Nanobody substitutions against a Paraburkholderia Tim44 domain-containing protein

Target sequence: APSQPLGLDQAELVTSAKTMFMRLQRAWDANEQGDLFELTTPEMFAQLKRDLEGRGSQPSRTEVPQLDAEVLGVESTADETFVSVRFYGQMREDDAPTAQPFQEVWNIVRSAHTGDTWRLAGIQQLDR

Starting nanobody, numbered sequentially like the target: EVQLVESGGGLVQAGGSLRLSCVASGITYSLVRMAWYRQPPGNERDWVATIRPFGTNYADSVKGRFTVSRDNAKNTLYLQMNSLEPEDTATYYCWDRTTKIWGQGTLVTVSS

Here is the predicted structure of the unmutated complex.
């Protein structure tokens, strides 16, 4: 099991993470930069904005018929809580004929001063 | 007009490594909606890996051995293939999900 401080409800964390995951997919698909800004840290937003500047008006649609999440770790400082979450399941992008398996590890952060607002801080590549 | 040209294939011994390149021309956007597929001799085209804005994903058969990366300045998508096995022998294709264009393919042969 992940080593983490007690004081966070894992089921609540998983639900919040999955909601955030889907909101980010929708914001990316719709080129909603305001939403992307609110859901990401400044560094992550800068990365996504660079990628969006090349996308233009091309269609983008993400369907996630199966989405699960697993908390890999939780770290807290006085001001912030950092959580690593592994998302996995099945994803279908645009007109792909079938959904394909996926897994991604996101680092998300929440400030104790702002309450329930999670932001994407980074994305890890799964090599093993 | 979008074109994808794969290169880097060749003959390699089992346990070896190869890096495939997919040079995209006519694409004016970041290479964050692309994939690698492969077609083993006499078989259908199988998914290998996908790059997305929020991560990369791999088929179980290549996970831990293959890595997708990109260089937007060179309009190039890469597939680093390590610990190659004879079962990895196939023609490898890159695919742009936005335009639905396939590359011509590059042959990888892994000998025992």
């Amino acid at each position: 099991a992940p080593s983490q401080p007690l004081g966070l409800d894992q089921a609540e964390l998983v639900t919040s993470a999955k909601t955030m995951f889907m909101r980010l997919q929708r914001a990316w698909d719709a080129n909603e930069q305001g939403d992307l800004f609110e859901l990401t840290t400044p560094e992550m937003f800068a990365q996504l904005k660079r990628d969006l500047e090349g996308r233009g008006s091309q269609p983008s649609r993400t369907e996630v018929p199966q989405l699960d999440a697993e908390v890999l770790g939780v770290e807290s400082t006085a001001d912030e809580t950092f959580v690593s979450v592994r998302f996995y399941g099945q994803m279908r992008e645009d007109d792909a004929p079938t959904a394909q398996p996926f897994q991604e590890v996101w680092n998300i952060v929440r400030s104790a001063h702002t309450g329930d607002t999670w932001r994407l801080a980074g994305i890890q590549q799964l090599d093993r | 007009e979008v074109q994808l040209v794969e290169s880097g294939g060749g003959l390699v011994q089992a346990g070896g490594s190869l890096r495939l390149s997919c040079v995209a021309s006519g694409i004016t956007y970041s290479l964050v909606r692309m994939a690698w597929y492969r077609q083993p001799p006499g078989n259908e085209r199988d998914w290998v890996a996908t790059i997305r804005p929020f991560g990369t994903n791999y088929a179980d058969s290549v996970k831990g051995r293959f890595t997708v990366s990109r260089d937007n300045a060179k309009n190039t998508l890469y597939l680093q293939m390590n610990s190659l096995e004879p079962e990895d022998t196939a023609t490898y294709y890159c695919w742009d999900r936005t335009t639905k264009i396939w590359g011509q393919g590059t042959l990888v042969t892994v000998s025992s």

All structures and binding effects described here were computed, and none was measured.

Trial 1. F54Y, in the binder's CDR2, was predicted to be deleterious. The phenylalanine had sat among target residues L24, Q25, W28, L48, W106, L120 and I123, a largely hydrophobic pocket. Tyrosine added only a hydroxyl, yet the variant could not be placed reliably. That polar group may have been hard to accommodate with the loop as it then stood.

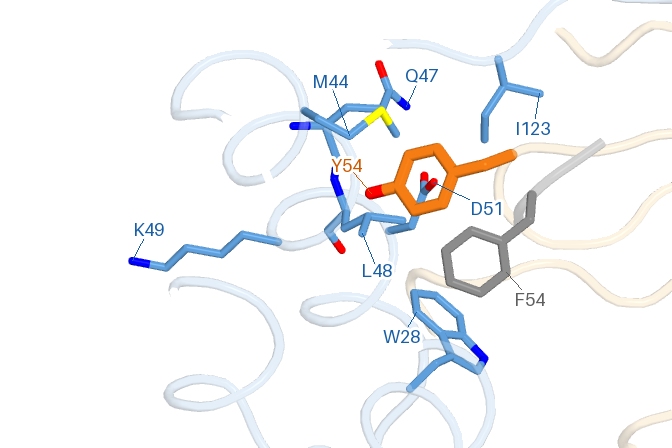
F54Y overlaid on the earlier pose near target W28, L48 and I123, with the old side chain gray, the new one orange and target residues blue. The close-ups each come from a single predicted structure, whose polar contacts are dashed; only those that persist from model to model count as bonds in the text.

Trial 2. G55F and Y58W, both in CDR2, together scored below the baseline, still the starting design. Binder G55 had only grazed target E104 and I123, and binder Y58 had grazed Q125 and L126. No dependable pose emerged. Added bulk or the loss of glycine's flexibility could have been responsible.

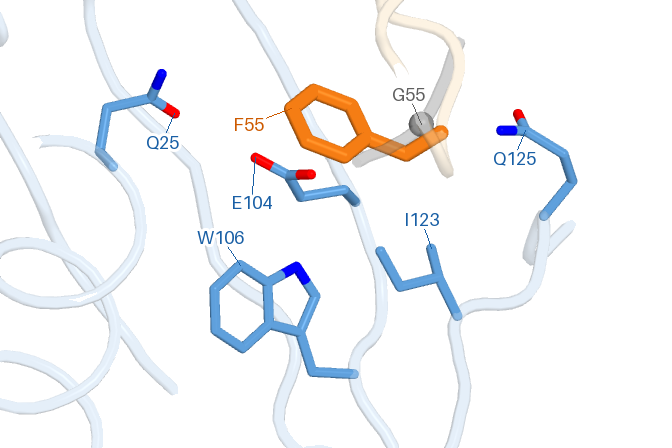
G55F with target E104, W106 and I123.

Trial 3. Y29S, in CDR1, gave a predicted gain and became the baseline. The tyrosine had rested against target G54 and R55, whereas serine only brushed G54. Binder R52 gained packing against target E93, but binder S30 lost its hydrogen bond to target D51, and framework W47 lost contacts with target Q100 and P101. These shifts did not clearly explain the gain.

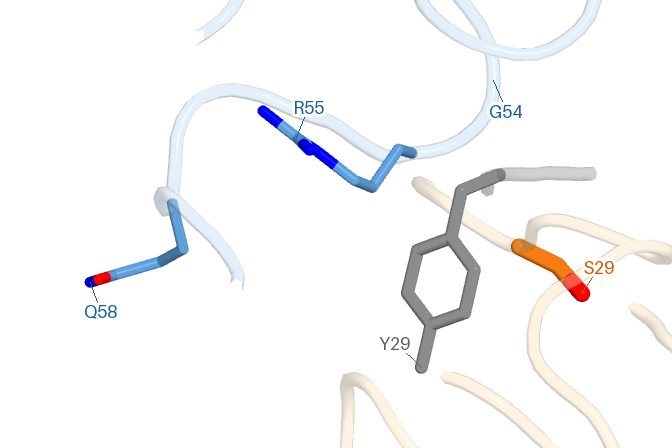
Y29S with target G54, R55 and Q58.

Trial 4. P53W and F54N in CDR2, combined with R97K in CDR3, ranked far worse than the baseline. Binder P53 had leaned on target W28, F54 had filled the hydrophobic pocket, and R97 had formed salt bridges with target E93 and D94. The variant had no reliable pose. Putting a small polar amide in the pocket was a plausible cause, though not separable from the other substitutions.

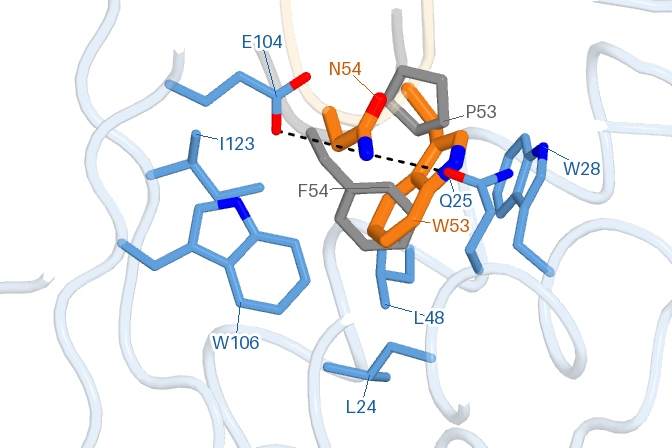
F54N and P53W with target W28, L48 and W106.

Trial 5. With R52N and P53I in CDR2, the nanobody was expected to be a much weaker binder. Its R52 had hydrogen-bonded to target Q25, lain against M91 and formed salt bridges with E93 and E104. Asparagine has neither the reach nor the charge for that role. Isoleucine also replaced the proline beside target W28, and the resulting complex was too uncertain to interpret.

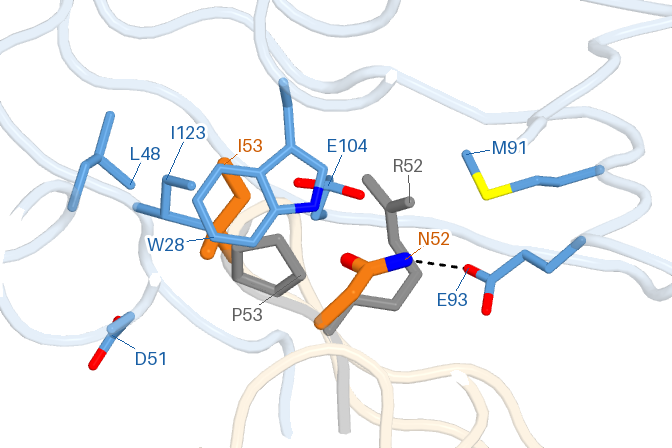
R52N and P53I with target W28, E93 and E104.

Trial 6. Pairing R52N with T98V in CDR3 produced a large predicted loss, again without a trustworthy pose. Binder T98 had made only marginal contact with target R55. Because R52N was shared with trial 5, losing the arginine between the target's two glutamates was the likelier explanation, although it was never tested alone.

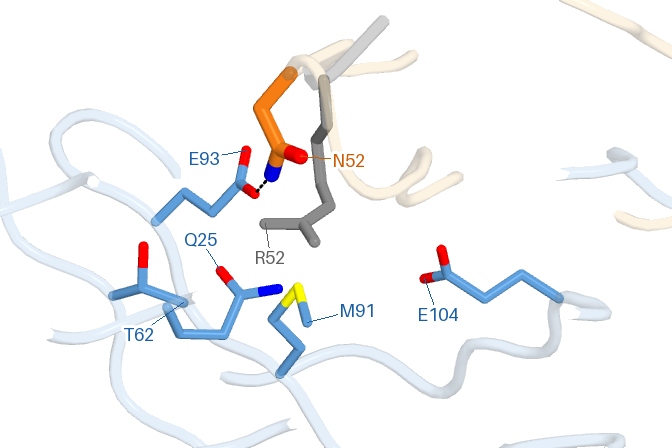
R52N with target Q25, E93 and E104.

Trial 7. T50R in CDR2 and R97S in CDR3 scored far above the baseline, and both were carried forward. Binder T50 had scarcely reached target E93. The longer arginine lay against target M91 and hydrogen-bonded to the backbone of M91, Q100 and P101. Serine at binder position 97 gave up the salt bridges to target E93 and D94 but hydrogen-bonded to D94.

Binder R33 also gained a salt bridge to target D29 and a hydrogen bond to the R61 backbone, while binder N57 lost its bond to the target Q103 backbone. Moving an arginine to where it could reach backbone carbonyls may have helped, but neither substitution was isolated.

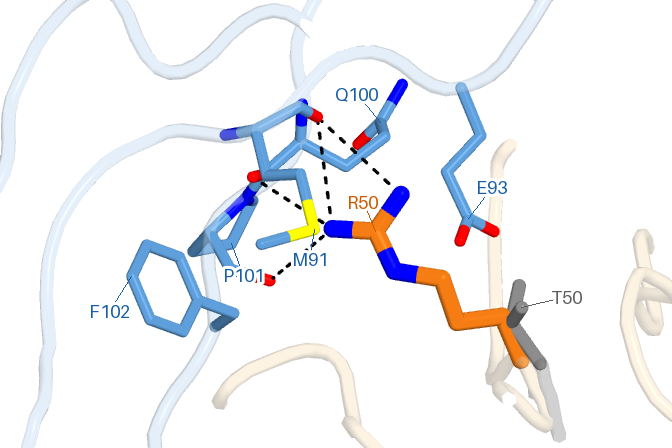
T50R with target M91, Q100 and P101.

Trial 8. R33Y in CDR1, R52W in CDR2 and S97K in CDR3 were together predicted to be strongly deleterious. The two binder arginines had paired with target D29, E93, D94 and E104, and binder S97 had hydrogen-bonded to D94. No reliable complex was obtained. Aromatic rings cannot replace salt bridges, and the new lysine apparently did not compensate.

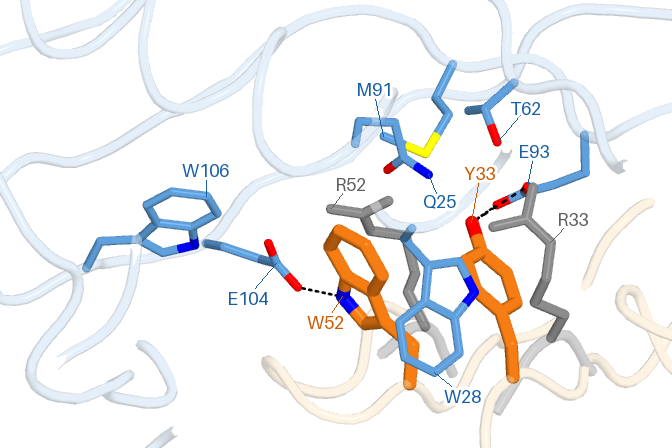
R33Y and R52W with target W28, E93 and E104.

Trial 9. G55P in CDR2, with W95I and T98S in CDR3, ranked far worse, and its pose was uncertain. Binder W95 had covered target D95 and A96, while binder G55 and T98 had been only lightly engaged. Proline may have strained CDR2, or isoleucine may have offered too little surface in place of the indole ring.

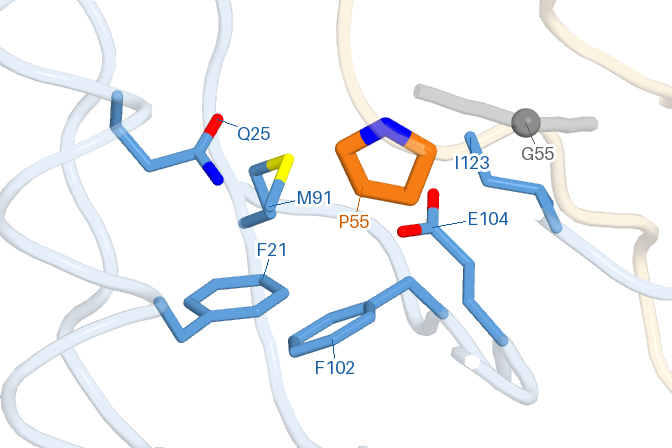
G55P overlaid on the earlier pose near target F102, E104 and I123.

Trial 10. A variant carrying R33K in CDR1 and P53Y and F54Y in CDR2 scored far below the baseline. Lysine kept the charge of binder R33 but lacked its guanidinium group, which can donate several hydrogen bonds at once. The tyrosines added bulk beside target W28 and a hydroxyl at the pocket. Without a credible pose, the loss could not be assigned to any one substitution.

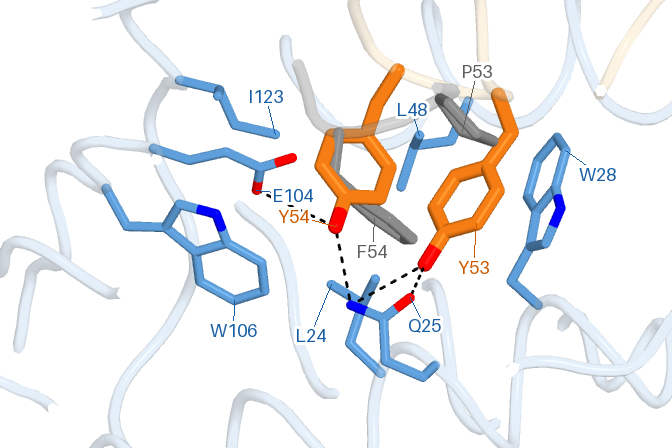
F54Y and P53Y with target W28, L48 and W106.

Trial 11. P53T, F54Y and T56V, all in CDR2, were predicted to be beneficial, and this variant became the baseline. Binder P53 had touched only target W28. Threonine kept that contact, reached L48 and D51, and hydrogen-bonded to D51, suiting a spot that is part hydrophobic and part acidic. Binder Y54 stayed against target L48, W106, L120 and I123 but no longer packed against L24, Q25 or W28. Binder V56, like the threonine before it, just skimmed target Q103.

Since F54Y alone had been a predicted loss in trial 1, its effect seemed to depend on its surroundings. Replacing the neighboring proline may have let the ring settle differently.

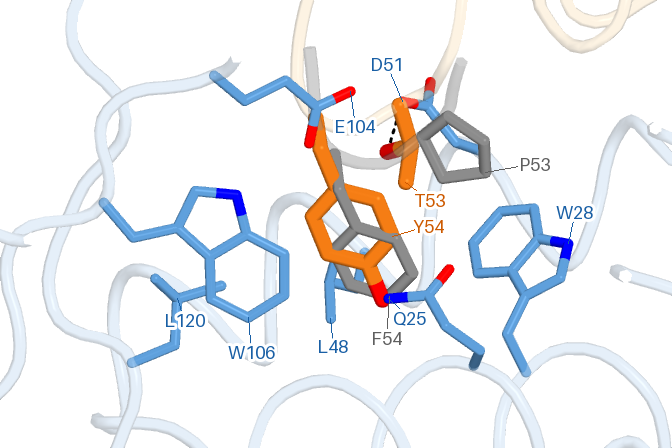
F54Y and P53T with target W28, L48, D51 and W106.

Trial 12. S29A and S30A in CDR1, together with N57D in CDR2, led to a large predicted loss. Binder S29 had been peripheral, S30 had contacted target D51 and G54, and N57 had lain against target F102 and hydrogen-bonded to E104. The variant could not be positioned with confidence. Aspartate would replace a hydrogen-bond donor with a negative charge beside that glutamate, a possible source of repulsion.

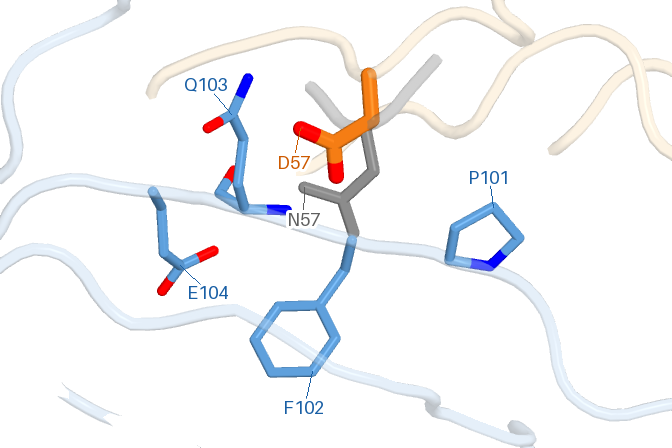
N57D with target F102, Q103 and E104.

Trial 13. S29Y in CDR1 and Y54F in CDR2, both returns to starting residues, were together predicted to be neutral, so the baseline was kept. Binder Y29 again rested on target G54 and R55, and binder F54 regained target Q25 and W28. Binder S30 and T98 added hydrogen bonds to target R55, though S30 lost its packing against target G54. The broader contact brought no net advantage.

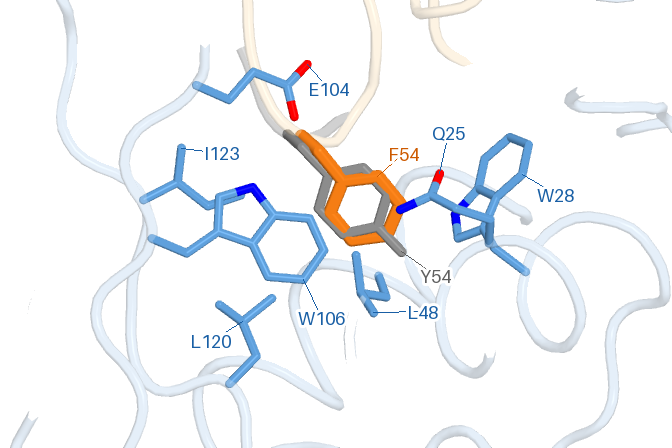
Y54F with target Q25, W28, L48 and W106.

Trial 14. S30W in CDR1 plus W95Y in CDR3 was expected to make a much weaker binder. The small S30 had sat close against target D51 and G54, with a backbone-to-backbone hydrogen bond to G54, so tryptophan may have been too large there. Tyrosine also reduced the binder ring lying over target D95 and A96. No dependable pose was available to distinguish these explanations.

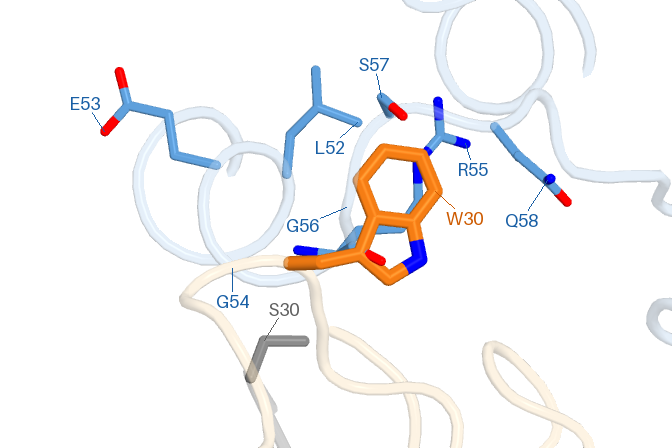
S30W overlaid on the earlier pose near target G54, R55 and Q58.

Trial 15. T53I, N57D and Y58H, all in CDR2, ranked far worse, and the pose shifted. Binder I53 still touched target W28 and D51 but lost the L48 contact and the hydrogen bond to D51. Binder D57 lay against target P101 and F102 without bonding to E104, and binder position 58 remained marginal. Binder S30 and V32 also lost their packing against target D51. The two missing hydrogen bonds may have mattered, and new contacts from binder R50 and R52 did not offset the loss.

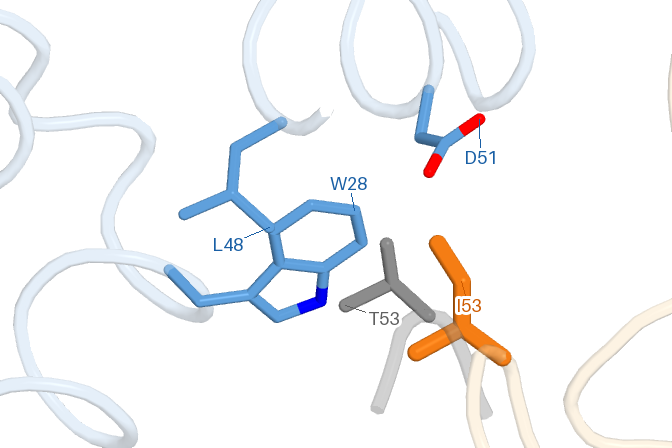
T53I with target W28, L48 and D51.

Trial 16. S29Y on its own, in CDR1, scored far below the baseline. The serine had only brushed target G54, and the tyrosine variant had no reliable pose. The direction agreed with trial 3, but the same substitution had been tolerated alongside Y54F in trial 13. Binder positions 29 and 54 therefore appeared to influence each other, for reasons the contacts did not reveal.

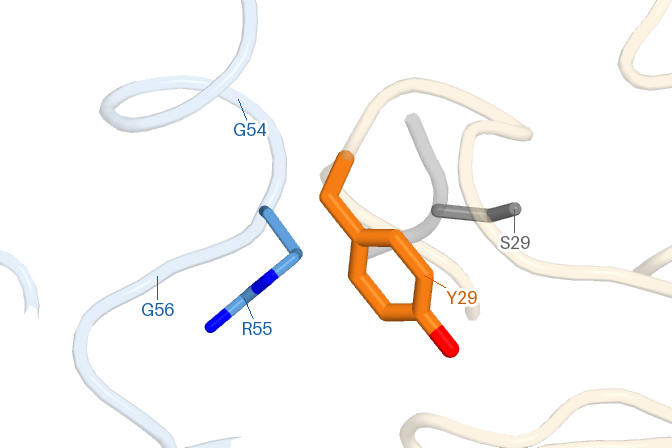
S29Y with target G54, R55 and G56.

Trial 17. The single CDR1 substitution R33N was predicted to be strongly deleterious, leaving no credible pose. Binder R33 had formed salt bridges with target D29, E93 and D94 and hydrogen bonds with T62 and the R61 backbone. A short, neutral asparagine probably could not span this acidic cluster.

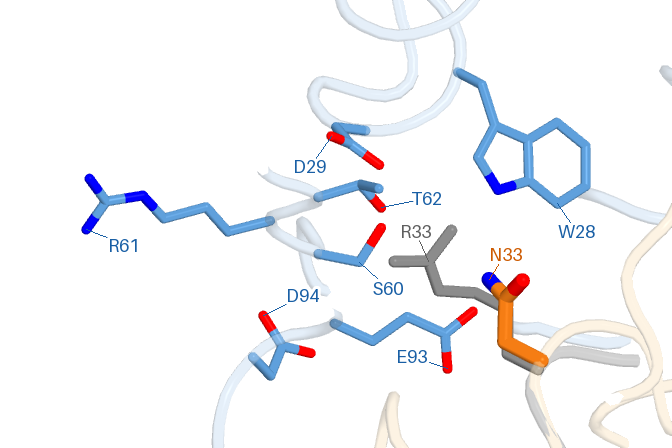
R33N with target D29, T62, E93 and D94.

The best design came from trial 11 and carried Y29S, T50R, P53T, F54Y, T56V and R97S. It ranked far better than the start, with a confidently predicted interface.

Final sequence: EVQLVESGGGLVQAGGSLRLSCVASGITSSLVRMAWYRQPPGNERDWVARIRTYGVNYADSVKGRFTVSRDNAKNTLYLQMNSLEPEDTATYYCWDSTTKIWGQGTLVTVSS

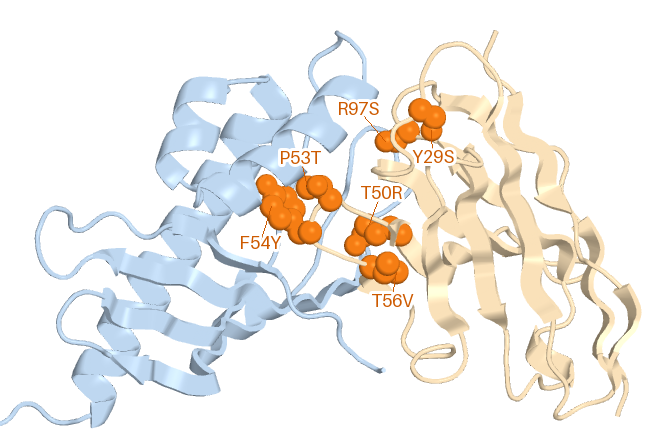
The final complex, with the target pale blue, the binder pale orange and side chains that differ from the start as orange spheres.

Against this target, the predictions favored long, positively charged side chains facing the acidic patch of D29, E93, D94 and E104. Binder R33 had the most direct support, and every variant lacking R52 also ranked far worse. Binder R50, reaching the target backbone at M91 and P101, was favored together with a small hydrogen-bonding serine at position 97.

The target's pocket of L48, W106, L120 and I123 suited an aromatic ring at binder position 54, either phenylalanine or, in the context of T53, tyrosine. That threonine combined packing against target W28 with a hydrogen bond to D51. The best design also kept small residues at binder positions 29 and 30 beside target G54, a neutral donor at 57 beside target E104, and tryptophan at 95 over target D95 and A96.

The predictions argued against replacing R33 and against pairing Y29 with Y54. On weaker evidence from combined substitutions, they also disfavored replacing R52 or W95, bulky residues at binder positions 30 and 53, loss of the ring at 54 or the glycine at 55, and a negative charge at 57.